User: An aspartate sits on a helix beside a run of exposed aromatic and aliphatic side chains in my target, a DUF1653 domain-containing protein from Lishizhenia. How does this antibody Fv meet that site?

Target: MEHKVKDFPQYRRLFNGKSYYKITSSSEFVELQQVGEKWFCYQIKAAQYFEILRLNDMLETSDLYLEIPAQEYLTIEQQIAD

Starting Fv: VH: QVQLQESGPGLVKPSETLSLTCTVSGGSISSSRGAWGWIRQPPGKGLEWIGSIFFNGSTNYNPSLKSRVTISVDTSKNQFSLKMNSMTAADTAVYYCAREVLNPVSPRININDFMLFYWGQGTLVTVSS VL: QSALTQPPSVSGAPGQRVAISCTGSSANIGPDIEVHWYQQLPRTAPKLLIYGNSYRRSGVPDRFSGSQSGTSASLVITGLQPEDEADYFCQSTDRNTANVVFGTGTKVTVL

Reply: Largely through CDR-H3. With each chain numbered sequentially, that aspartate is target D57. VH R99 forms salt bridges with it and target E60, while VH L102 lies against target F50, L53 and R54. Every structure and outcome here reflects how a prediction model sees the interface, and none is a lab measurement.

User: What does VH R33Y do in CDR-H1?

Reply: Computed binding is about unchanged. Tyrosine keeps the arginine's packing and backbone hydrogen bond with target N56 but loses target I52, and VH R99 lets go of target E60. The starting Fv remains the parent sequence.

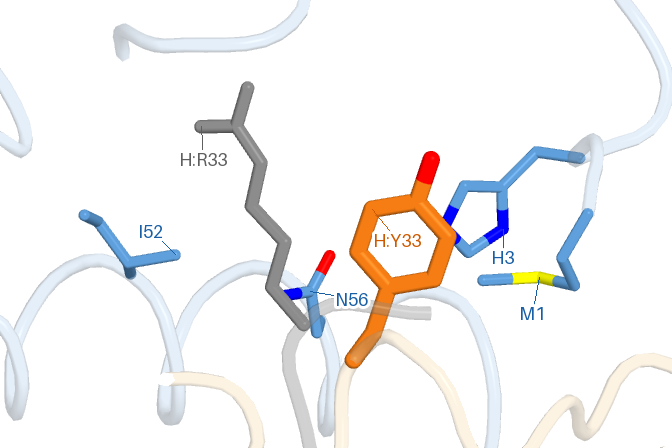
VH R33Y near target I52 and N56, with the old side chain gray, the new one orange and target residues blue. Throughout, dashed lines are the polar contacts of just the one model drawn; some don't hold up in repeat predictions, and the text doesn't count them.

User: And VH Y118Q in CDR-H3?

Reply: This design is predicted to bind about equally well. Tyrosine only grazes target E60, T61 and S62, so there is probably little to lose when glutamine makes no lasting contact. The swap is not kept.

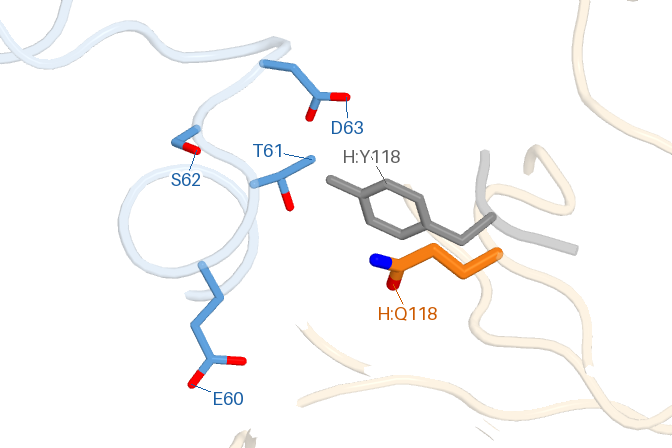
VH Y118Q beside target E60, T61, S62 and D63.

User: What about VH V105W, in the same loop?

Reply: Computed binding goes down sharply. Valine skims target L14 and N16, whereas tryptophan presses against both and reaches target K18. The added contact doesn't explain the drop, though the bulky ring may be hard for the loop to accommodate.

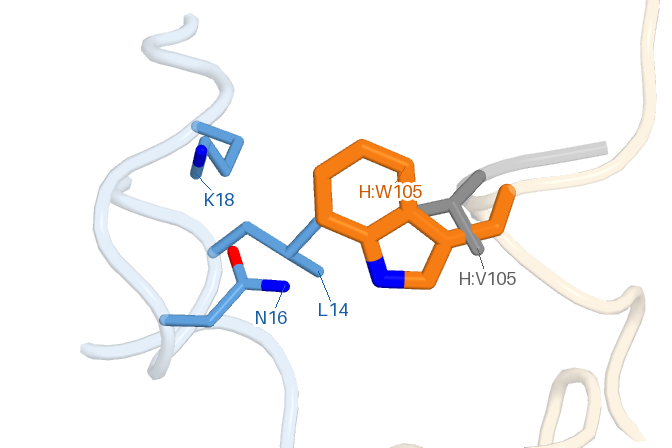
VH V105W with target L14, N16 and K18.

User: How do VH R99Y and VH L102M fare together?

Reply: The pair is computed to be unfavorable. Methionine preserves leucine's contacts, but tyrosine trades the salt bridges to target D57 and E60 for a hydrogen bond to target N56. Lost charge pairing is the likelier cause, although neither swap is isolated.

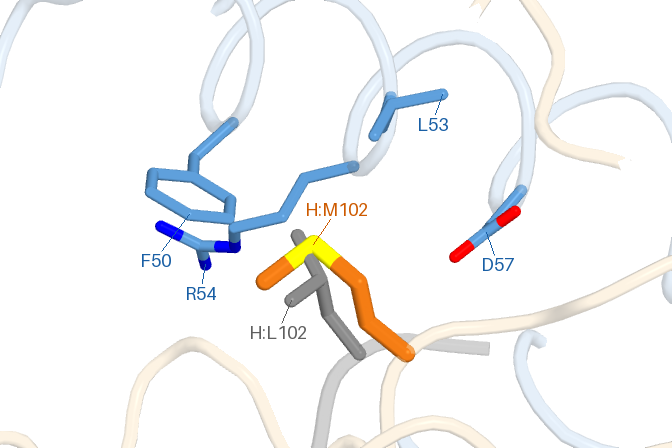
VH L102M among target F50, L53, R54 and D57.

User: What happens with VH G34Y in CDR-H1 and VL S58G in CDR-L2?

Reply: They are predicted to impair binding severely. Originally the glycine lies at the edge of target L53 and N56, and the serine brushes target D63. Afterward the Fv cannot be placed reliably. A ring may not fit where glycine sits, but either swap could be responsible.

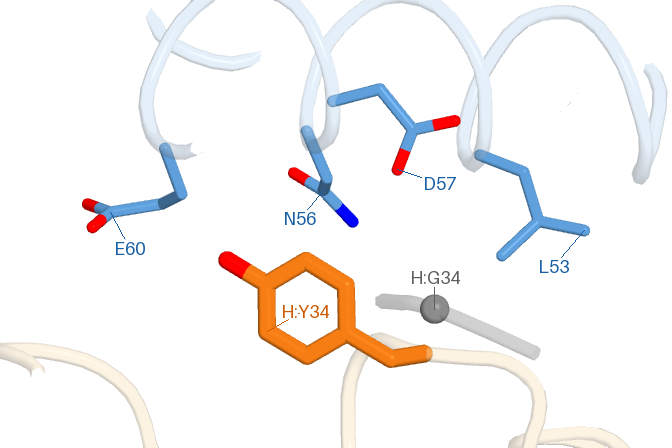
VH G34Y near target L53, N56, D57 and E60.

User: And next door, VH A35I?

Reply: It is far inferior by the score. Isoleucine leans on target L53, which alanine hardly reaches, while VH F114 loses its hold on that leucine and VH R99 loses target E60. The branched side chain may crowd out existing packing.

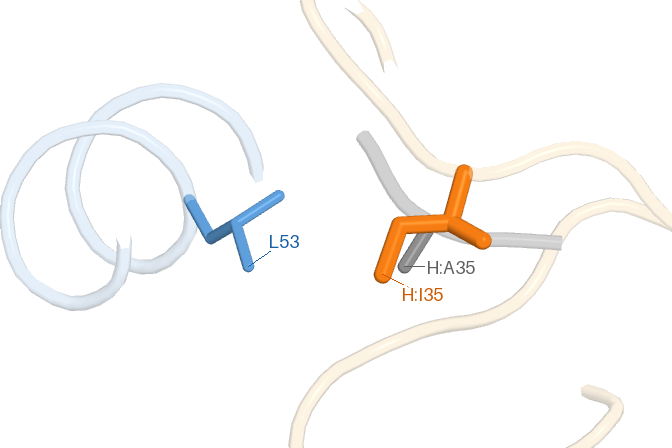
VH A35I beside target L53.

User: What about VH F54R in CDR-H2 with VH L102I?

Reply: This design is predicted to bind better and becomes the parent sequence. Arginine gives up phenylalanine's contact with target Y49 and finds no stable partner. Isoleucine, like leucine, rests on target F50, L53 and R54 and makes a backbone hydrogen bond to target D57. Elsewhere, VH Y118 gains target D63 and VH R99 loses target E60. These contacts don't clearly explain the gain, and neither swap can take sole credit.

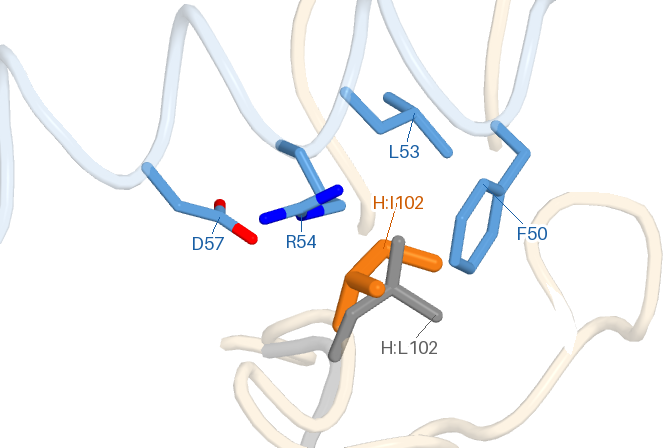
VH L102I among target F50, L53, R54 and D57.

User: How does VH V105I do on that parent sequence?

Reply: Computed binding goes down. Valine brushes target L14, and isoleucine adds only a faint touch on target N16. Meanwhile VL Y51 shifts from target L64 to F15, and VL Y55 leaves target N16. Together with the tryptophan design, this suggests that extra bulk is unwelcome here.

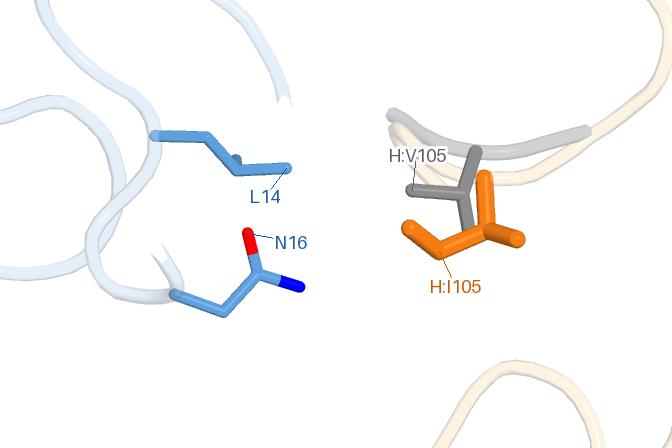
VH V105I near target L14 and N16.

User: And VH R99V with VL Y55F in CDR-L2?

Reply: The combination is computed to be strongly unfavorable. Phenylalanine still meets target N16 as tyrosine does, but the short, neutral valine loses the salt bridge to target D57 and replaces it with nothing. That again points to the arginine, without isolating it.

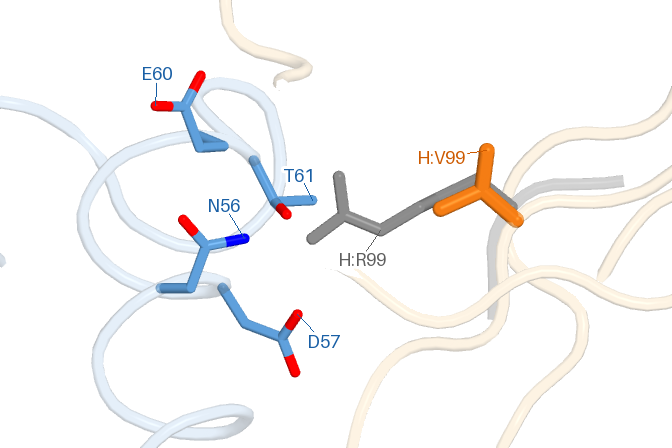
VH R99V with target N56, D57, E60 and T61.

User: What do VH R99F and VH V101Y do?

Reply: They are predicted to impair binding greatly. In the parent sequence, both positions engage target D57, arginine by charge and valine by packing. With the swaps, no dependable arrangement of the complex emerges. Plausibly, the rings crowd the aspartate while leaving its charge unpaired.

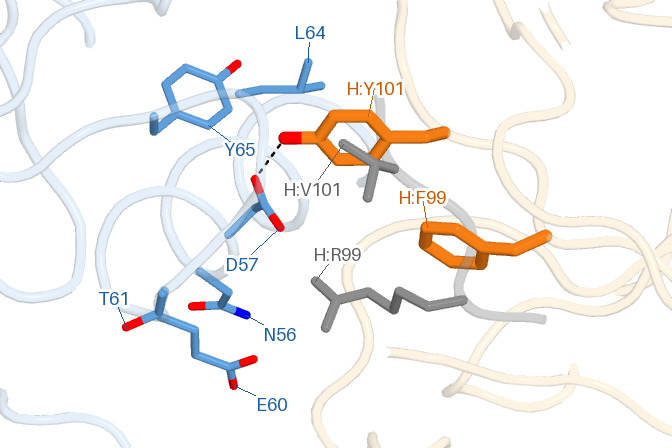
VH R99F and V101Y around target N56, D57, E60 and T61.

User: How about VH N112P in CDR-H3 with VL R57Y in CDR-L2?

Reply: Computed binding goes up, and both swaps enter the parent sequence. Asparagine's hydrogen bond and packing with target Y49 give way to proline resting on target F50. In VL, a salt bridge to target D63 gives way to tyrosine against target F15. VH R99 also regains target E60, although VL Y51 and Y55 lose target L64 and N16, respectively. Covering exposed phenylalanines with rings may help, but the swaps' shares can't be separated.

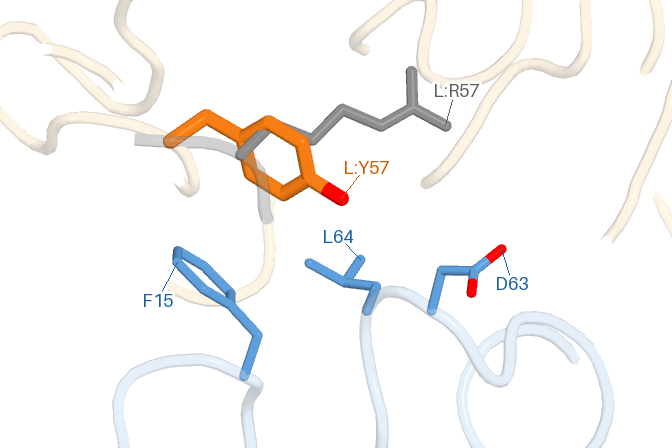
VL R57Y near target F15, D63 and L64.

User: What does VH P104E do in CDR-H3?

Reply: The design is predicted to bind far worse. Proline nestles among target L14, L64 and Y65, with a backbone hydrogen bond to target R54. Glutamate leaves the Fv's placement uncertain. A charge probably suits this nonpolar patch poorly, and the loop may miss proline's rigidity.

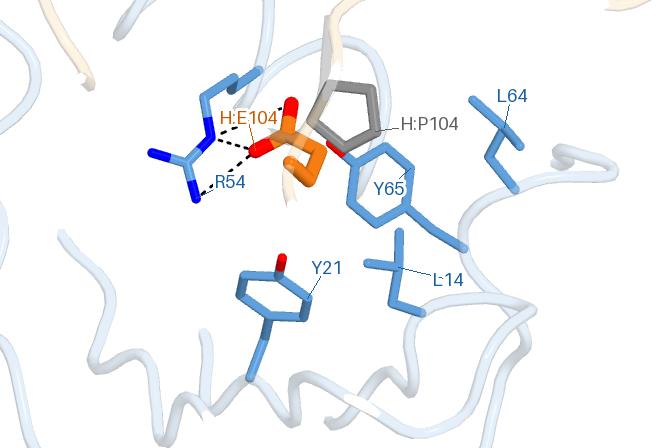
VH P104E among target L14, R54, L64 and Y65.

User: And VH P104L with VL R56E in CDR-L2?

Reply: This pair is inferior by the score. Leucine covers the same patch and adds target F15, but the backbone hydrogen bond to target R54 disappears, and VH I109 and M115 lose packing. VL position 56 only skims target F15 either way. Proline's shape may therefore matter beyond its nonpolar character, though the charge reversal could contribute.

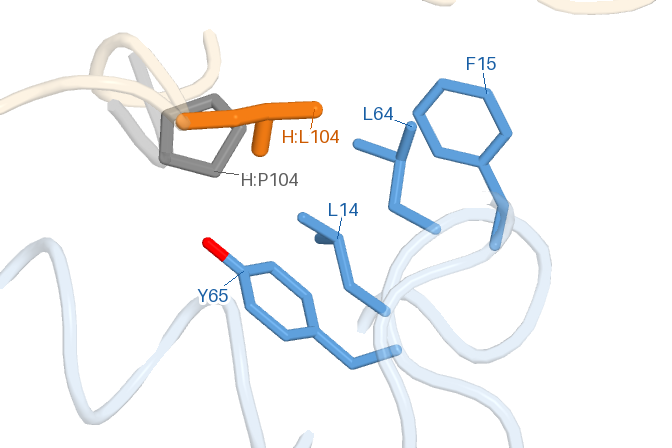
VH P104L among target L14, F15, L64 and Y65.

User: What about VH I102N with VL Y57I?

Reply: Computed binding goes down steeply. Asparagine keeps the backbone hydrogen bond to target D57 and bonds further with it, but abandons target L53 and R54. In VL, isoleucine scarcely reaches target F15, which tyrosine covers. Both swaps shed nonpolar contact, and the new hydrogen bond apparently cannot compensate.

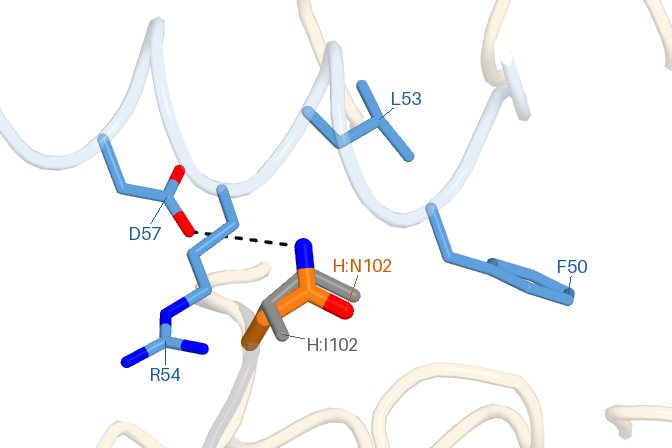
VH I102N beside target F50, L53, R54 and D57.

User: How do VH F55V in CDR-H2 and VH P112V fare?

Reply: They are computed to be roughly neutral, so the parent sequence stays. VH V55 still lies against target Y49, I52 and L53, minus the backbone hydrogen bond to that tyrosine. VH V112 keeps target F50 and adds target Y49. VH P104 loses some contact, yet overall these nonpolar replacements seem tolerated together.

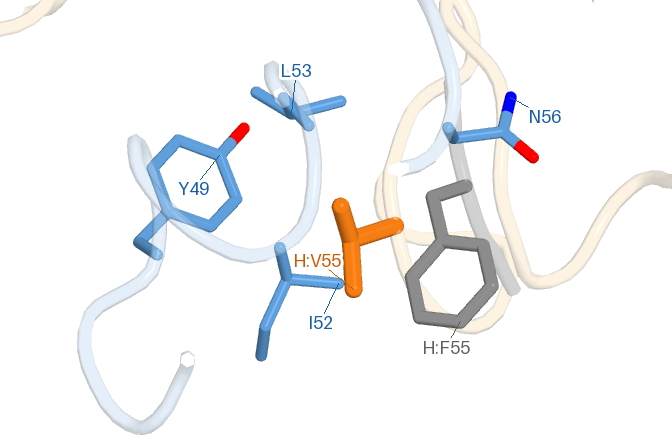
VH F55V with target Y49, I52, L53 and N56.

User: And VH I109R in CDR-H3?

Reply: It is predicted to improve binding and is carried forward. Isoleucine lies against target I44, E51 and R54. Arginine keeps the packing on target E51, forms a salt bridge with it, and donates a hydrogen bond to the backbone of target K45. This swap stands alone, so the gain belongs to it, probably because a long, positive side chain complements both acid and backbone.

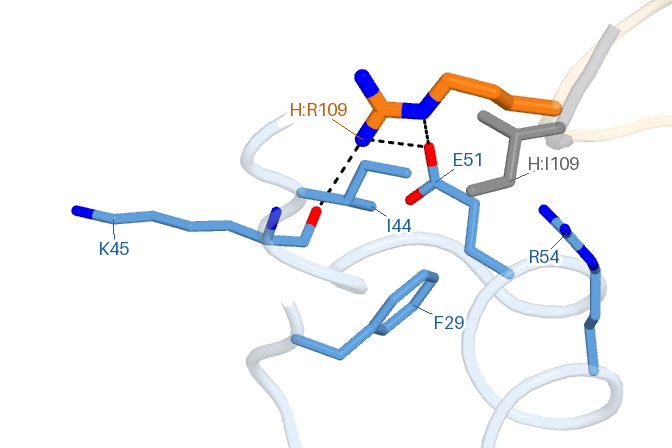
VH I109R near target I44, K45, E51 and R54.

User: Which design is best overall?

Reply: The one carrying VH F54R, L102I, I109R and N112P with VL R57Y. It is predicted to bind far better than the starting Fv, with a confidently modelled interface.

Its sequence: VH: QVQLQESGPGLVKPSETLSLTCTVSGGSISSSRGAWGWIRQPPGKGLEWIGSIRFNGSTNYNPSLKSRVTISVDTSKNQFSLKMNSMTAADTAVYYCAREVINPVSPRRNIPDFMLFYWGQGTLVTVSS VL: QSALTQPPSVSGAPGQRVAISCTGSSANIGPDIEVHWYQQLPRTAPKLLIYGNSYRYSGVPDRFSGSQSGTSASLVITGLQPEDEADYFCQSTDRNTANVVFGTGTKVTVL

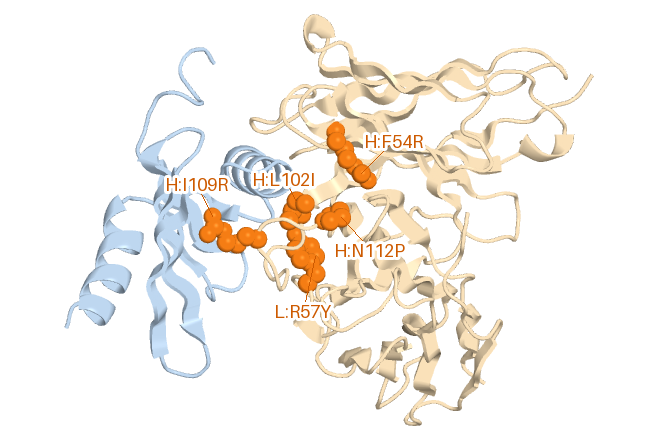
The whole final complex, with the target pale blue, the Fv pale orange and side chains that differ from the start as orange spheres.

User: So what does this target want from a binder?

Reply: The predictions favor positive charges facing its helical acids: VH R99 at target D57 and E60, and VH R109 at target E51. Target D57 appears more important than E60, whose salt bridge comes and goes without a consistent effect.

They also favor nonpolar cover for target Y49, F50, I52 and L53, supplied by VH F55, I102, P112 and F114, with valines tolerated together at VH 55 and 112. Proline at VH 104 suits the patch around target L14 and L64, and tyrosine at VL 57 suits target F15.

They argue against enlarging VH A35 or V105 and against an acid at VH 104. On the weaker evidence of paired swaps, avoid removing VH R99, making VH 102 polar or putting a ring at VH G34. Added contact alone is a poor guide, since predicted binding seems to depend on whether a side chain matches the chemistry and the room available.